User: The target is a CdiI immunity protein domain-containing protein from Pseudomonadota.

Target sequence: MRNDPAYLASLGELATLKNAIGAWFHQDAYLDFASDEDVWDDMFAGHDSEARQLLMAQIAALLQRSDDAIVGLWNSQAHSHTFASGAEARHFFGSMLEYFYGRGHVA

Starting nanobody, numbered sequentially: DVQLQESGGGLVQAGGSLRLSCAASGSFRNFVVVGWWRQAPGKEREFVARIFVTGSIKLADSVKGRFTISIDSAENTLALQMNRLKPEDTAVYYCFAFYLKDYWGQGTQVTVSS

Predicted starting complex, target first:
Amino acid sequence: MRNDPAYLASLGELATLKNAIGAWFHQDAYLDFASDEDVWDDMFAGHDSEARQLLMAQIAALLQRSDDAIVGLWNSQAHSHTFASGAEARHFFGSMLEYFYGRGHVA
Amino acid sequence: DVQLQESGGGLVQAGGSLRLSCAASGSFRNFVVVGWWRQAPGKEREFVARIFVTGSIKLADSVKGRFTISIDSAENTLALQMNRLKPEDTAVYYCFAFYLKDYWGQGTQVTVSS
């Protein structure tokens, strides 16, 4: 289960987000999915309502940190690709958050 | 637990201005989204404006060019500046925030007379 409490605890701070990034942005992610939005759709569907809210809250918390911290989280968990800059990583997480919010809210 | 309290509503003539404020018990910077919704008598609550944690702002088409949304970080308040008010802007205005769940204020009445 993606939300195994013992495994999530081992990830420390922002555990829900770290787990989701590692699980969905594996080395073959873009062989399985045609676009970022396809990955995001599957990621959203793979979390229940409570986990979706926590995921979004943790993305928001990450976005309060420096560009280096954002890229650091990505590099520690993702295996699909790297970002050319911290600003690009920030934009990616911001876009993902806005996409998830739009799935759960009308506006 | 977060509490939201609106102020600044009232009666104003068409063409006038009002500034709504929303105070929160927690920092607005910690929310995923903060914003304003409104509900006119007999209608469903409708979106007015929001700010994402990214800084991205969205306004409803009906208020673009007339309303401005902002956060005052020093006072930790969310504001809605409403200019060139029309009778159809008459509604109860609700402060809204999202973090782990939706939070709503109690609402403040705005009445725009002809």

Advisor: All structures and outcomes here are model predictions, and none has been measured experimentally.

User: The first trial changes the binder's V to W at position 53, in CDR2, where valine rests against target A60. How does that affect the bound state?

Advisor: It is predicted to be greatly destabilised. No reliable pose emerges, perhaps because tryptophan is too bulky to fit against this helical surface. The starting sequence remains the working design.

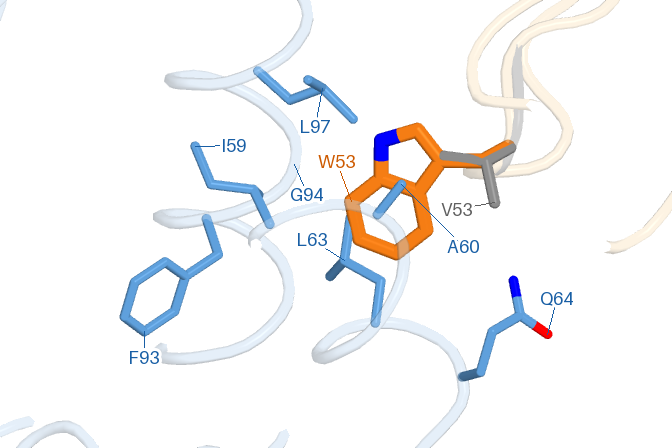
V to W at position 53, overlaid on the earlier pose near target A60, L63, Q64 and L97, with the old side chain gray, the new one orange and target residues blue. Throughout, dashed lines are the polar contacts of just the one model drawn; the description keeps to bonds found in a majority of the models.

User: Binder S56, in CDR2, only grazes target E98. After S to N at position 56, is binding up, down or flat?

Advisor: Roughly flat, by prediction. Asparagine hydrogen-bonds to E98, while the binder's framework W37 loses contact with target V106. The new bond may gain little over bonding with water. The serine stays.

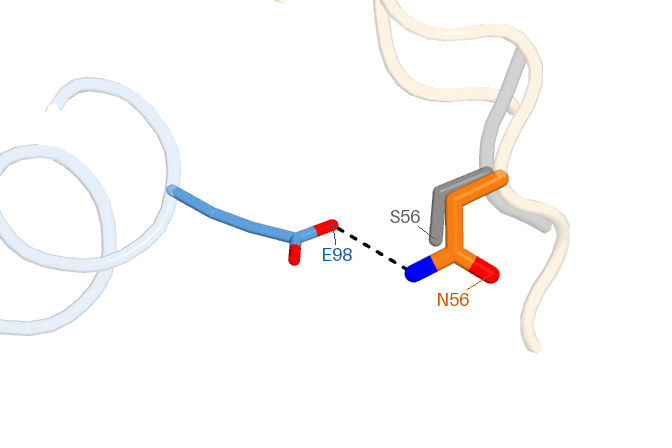
S to N at position 56, with target E98.

User: Binder R50, in CDR2, forms a salt bridge with target E98. Does binding get better or worse with R to K at position 50?

Advisor: Worse, the model predicts. Lysine loses the bridge and only brushes target Y101. Binder T54 gains a hydrogen bond to E98, but framework W37 and F47 lose their hold on the target's tail, V106 and A107. Positive charge alone seems insufficient without arginine's reach and broad bonding group, so R50 stays.

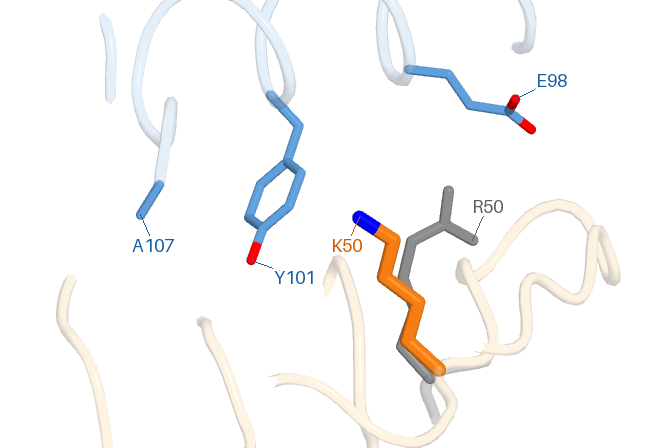
R to K at position 50, with target E98, Y101 and A107.

User: Binder D102, in CDR3, hydrogen-bonds to target H105. What does D to L at position 102 do to the bound state?

Advisor: It is strongly destabilised in the prediction. Leucine cannot form that bond and finds no lasting contact, which suggests that H105 needs a polar partner here. The aspartate is kept.

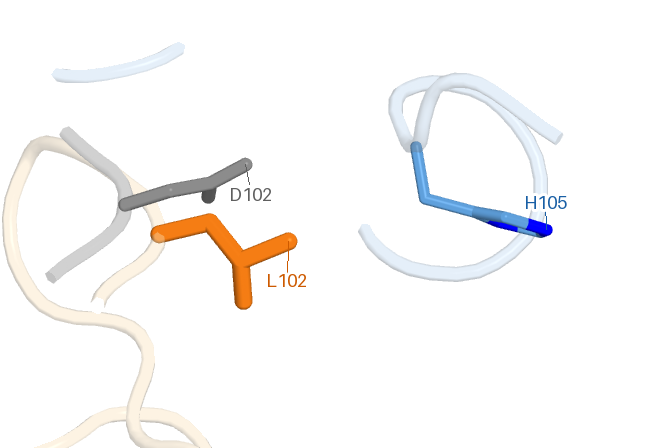
D to L at position 102, with target H105.

User: Next come V to A at position 33 and F to Y at position 98. Binder V33, in CDR1, lies against target Y101, and binder F98, in CDR3, against target Q53, M56, Y101 and H105. Up, down or flat?

Advisor: Predicted binding is up, and this becomes the working design. Alanine still touches Y101, while tyrosine keeps the ring's contacts and adds a hydrogen bond to Q53. Binder R50 also gains a bond to the backbone of target A107, though W37 loses contact with that residue. Adding a polar bond without giving up the ring's packing plausibly helps, but neither substitution can be credited separately.

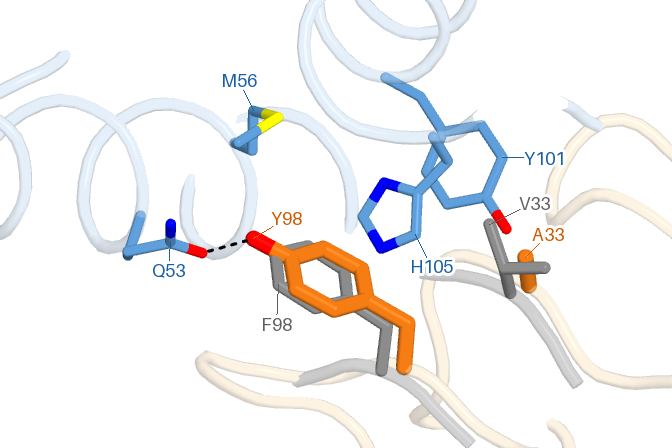
V to A at position 33 and F to Y at position 98, with target Q53, M56, Y101 and H105.

User: Binder A33 touches target Y101, and binder L100, in CDR3, now sits against target Q53 and A57. Is binding better or worse with A to P at position 33 plus L to S at position 100?

Advisor: Much worse, by prediction, with no dependable pose. Proline may distort the backbone, and serine offers little of leucine's nonpolar surface. Either could be responsible, and neither is kept.

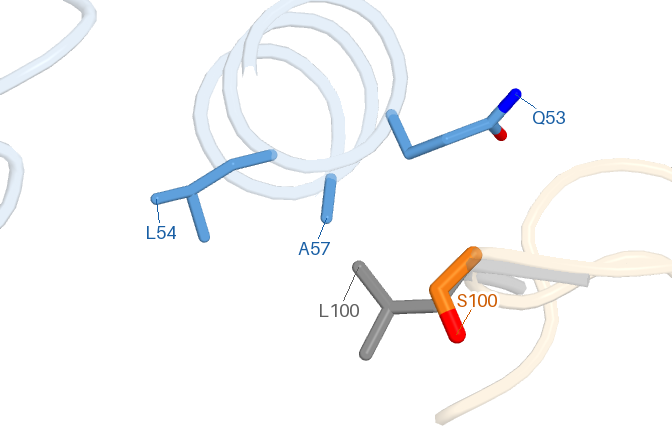
L to S at position 100, overlaid on the earlier pose near target Q53, L54 and A57.

User: Binder F52, in CDR2, covers target L97, E98 and Y101. How does the bound state respond to F to L at position 52?

Advisor: Its predicted stability is essentially unaltered. Leucine keeps E98 and Y101 but loses L97, and binder S56 picks up a hydrogen bond to E98. A smaller hydrophobic side chain apparently serves about as well, though the working design retains F52.

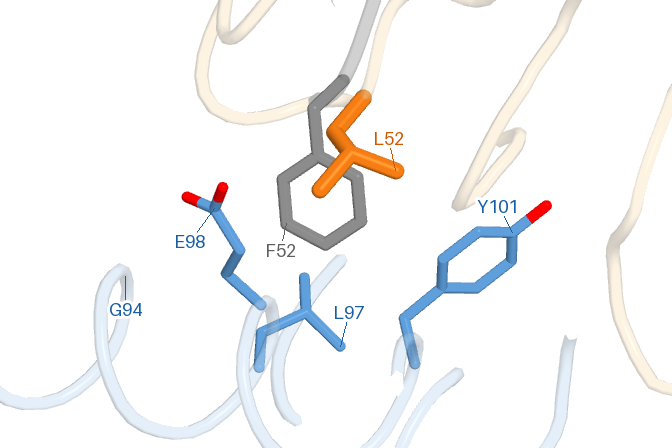
F to L at position 52, with target L97, E98 and Y101.

User: Binder V53 now only skims target A60, L63, Q64 and L97, while binder D102 bonds to target H105. After V to M at position 53 and D to S at position 102, which way does binding go?

Advisor: Sharply down, according to the model, so both are discarded. Methionine settles against A60, L63 and L97, and binder S56 bonds to target E98. However, serine makes no stable contact, and binder Y98 loses its packing against target Q53 and M56. Losing the H105 bond is a plausible cause, given the earlier result with leucine, but methionine may contribute.

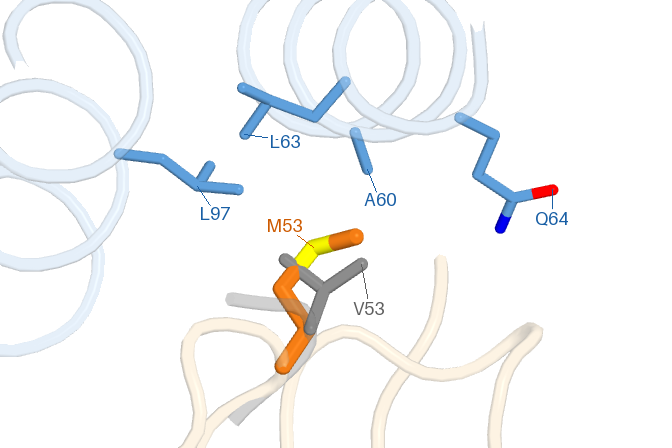
V to M at position 53, with target A60, L63, Q64 and L97.

User: Take F to Y at position 52 with V to P at position 53. The phenylalanine contacts target L97, E98 and Y101, and the valine has those same light contacts around target A60. Better or worse?

Advisor: Worse, in the prediction. Tyrosine loses L97, while proline nestles against A60, L63 and L97. Binder V32, R50 and T54 gain contacts with target M56, Y101 and L63 respectively, but R50's salt bridge breaks and the framework loses the target's tail. The pair may shift CDR2 at the expense of more valuable interactions. Neither is carried forward.

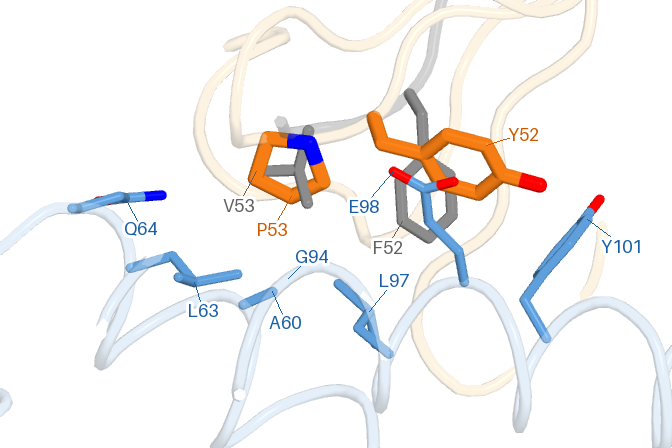
F to Y at position 52 and V to P at position 53, with target A60, L63, L97, E98 and Y101.

User: Binder Y99, in CDR3, leans on target A57. What is the impact of Y to L at position 99 on the bound state?

Advisor: It is predicted to be stabilised, and L99 joins the working design. Leucine touches the same residue, so the contacts don't explain the gain. A compact nonpolar side chain may simply suit alanine's small methyl group.

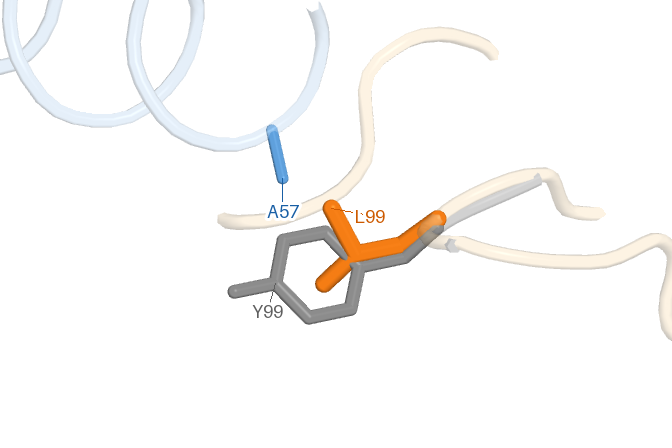
Y to L at position 99, with target A57.

User: Binder R29, in CDR1, makes a backbone hydrogen bond to target Q64, and binder F96, in CDR3, lightly touches target Y101 and H105. Up, down or flat after R to G at position 29 and F to M at position 96?

Advisor: Far down, by prediction, so both are dropped. Glycine keeps the backbone bond and methionine still brushes Y101, losing only the faint H105 contact. That hardly explains the fall. Glycine might loosen CDR1, or the lost ring might have supported CDR3.

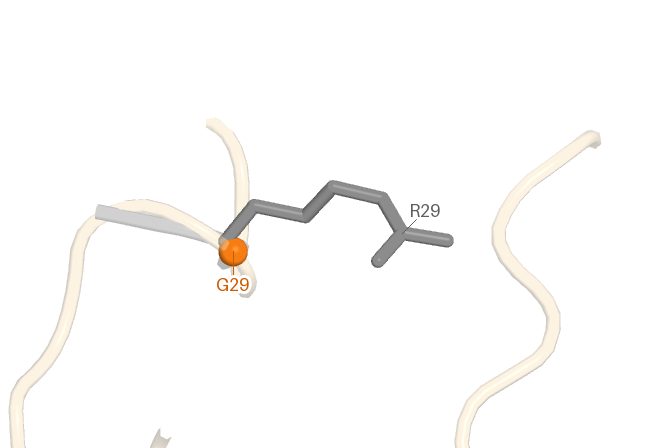
R to G at position 29, with no target residue close enough to be drawn.

User: Binder L100 rests on target Q53 and A57. Is the hold on the target stronger or weaker with L to Q at position 100?

Advisor: Weaker, the model predicts. Glutamine keeps both contacts, but nearby binder Y98 loses its hydrogen bond and packing with Q53. The polar amide may disturb that pairing, so leucine stays.

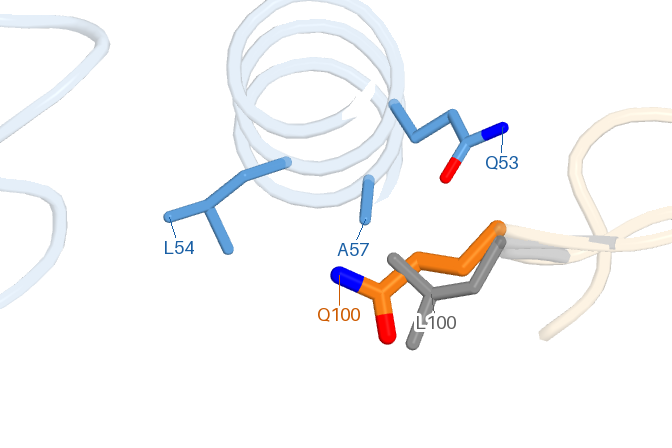
L to Q at position 100, with target Q53, L54 and A57.

User: Binder V32, in CDR1, contacts target L97 and Y101, while binder R50 holds target E98 and the A107 backbone. How does the bound state fare with V to A at position 32 and R to E at position 50?

Advisor: It is predicted to be severely destabilised, with no credible pose. Glutamate would put a negative charge beside E98, and alanine would reduce hydrophobic packing. Repulsion fits the earlier sensitivity of position 50, but the two effects cannot be separated. Neither substitution is kept.

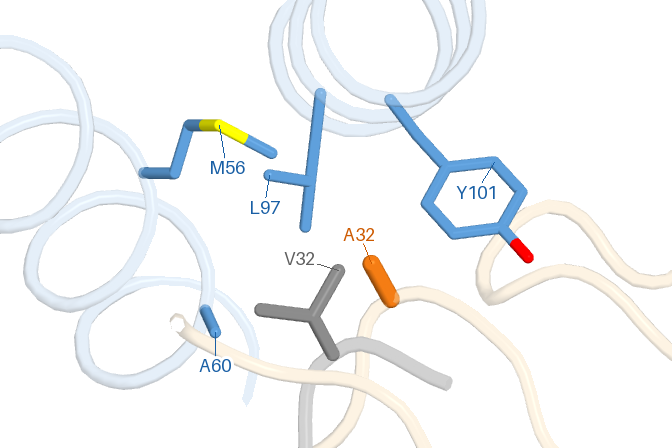
V to A at position 32, with target M56, A60, L97 and Y101.

User: Binder Y98 hydrogen-bonds to target Q53 and lies against it, M56, Y101 and H105. After Y to V at position 98, is binding up, down or flat?

Advisor: Steeply down, as computed. Valine retains only Y101 and H105, and binder L100 loses target Q53 and A57. Binder V32 and V53 gain contacts with target M56 and A60, apparently without compensating. Valine seems too short to span the site, and tyrosine stays.

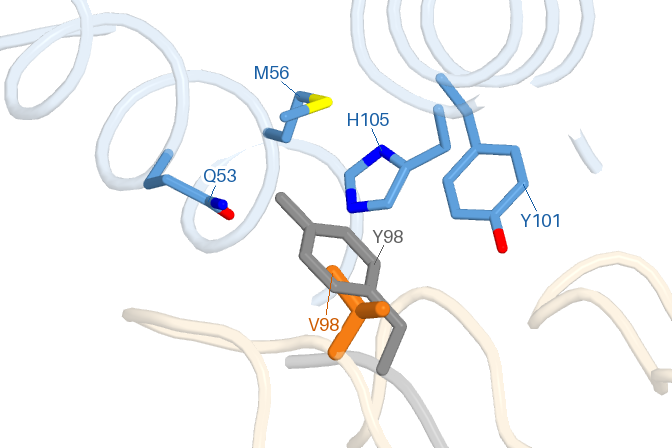
Y to V at position 98, with target Q53, M56, Y101 and H105.

User: Starting from that same tyrosine and its contacts, is Y to L at position 98 better or worse?

Advisor: Far worse than the working design, the model predicts, so it is set aside. Leucine shows the same losses and gains as valine. Extra aliphatic bulk apparently cannot replace a long, flat ring.

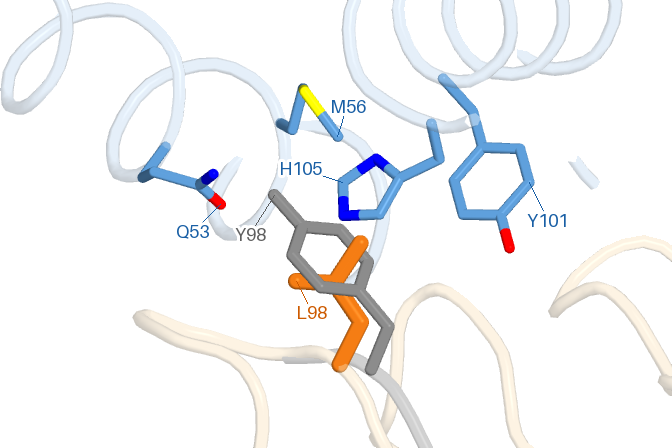
Y to L at position 98, with target Q53, M56, Y101 and H105.

User: And how does Y to Q at position 98, replacing that same ring and its bond to target Q53, affect the bound state?

Advisor: It is heavily destabilised in the prediction, and no trustworthy pose is found. Glutamine can hydrogen-bond but lacks the aromatic face. Since phenylalanine also fits here, the ring probably matters more than the hydroxyl. Y98 stays.

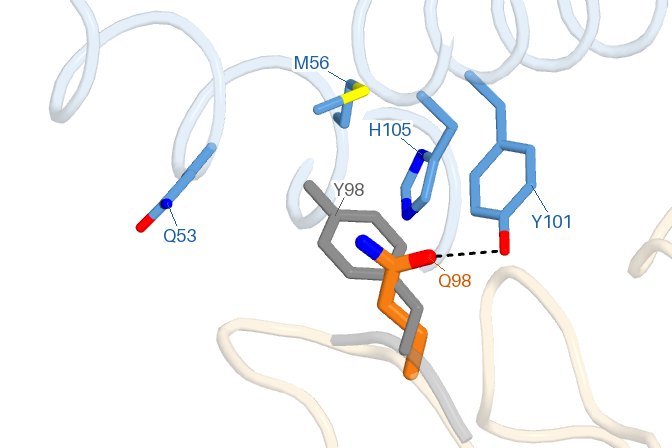
Y to Q at position 98, with target Q53, M56, Y101 and H105.

User: Which design is best overall, and what does this target want from a binder?

Advisor: The best carries V to A at position 33, F to Y at position 98 and Y to L at position 99. It is predicted to bind far better than the start, with a confidently modelled interface.

Its sequence: DVQLQESGGGLVQAGGSLRLSCAASGSFRNFVAVGWWRQAPGKEREFVARIFVTGSIKLADSVKGRFTISIDSAENTLALQMNRLKPEDTAVYYCFAYLLKDYWGQGTQVTVSS

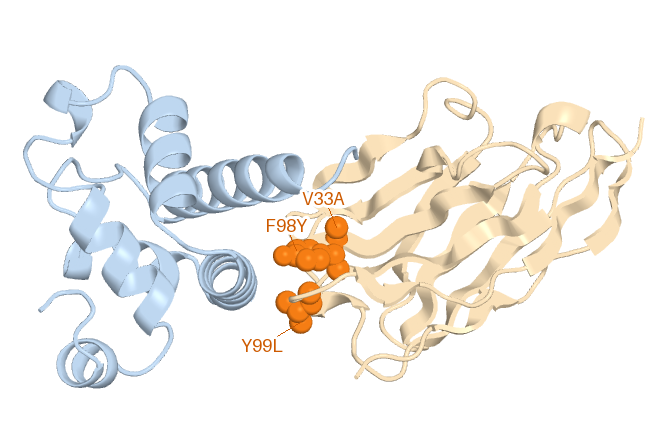
The whole final complex, with the target pale blue, the binder pale orange and the side chains that differ from the start as orange spheres.

The predictions favor an aromatic ring at binder position 98, spanning target Q53, M56, Y101 and H105, with tyrosine adding a bond to Q53. They also favor arginine at binder position 50 for target E98 and the A107 backbone, and aspartate at 102 for target H105.

Around these anchors, they favor nonpolar side chains: leucines at binder positions 99 and 100 against target A57, and phenylalanine or leucine at 52 against target Y101. Binder V32 and A33 also meet Y101, while framework W37 and F47 hold the target's tail.

They disfavor non-aromatic residues at binder position 98, lysine at 50, leucine at 102, glutamine at 100 and tryptophan at 53. Extra contacts around CDR2 bring no predicted gain in these trials, especially when an anchor is lost along the way.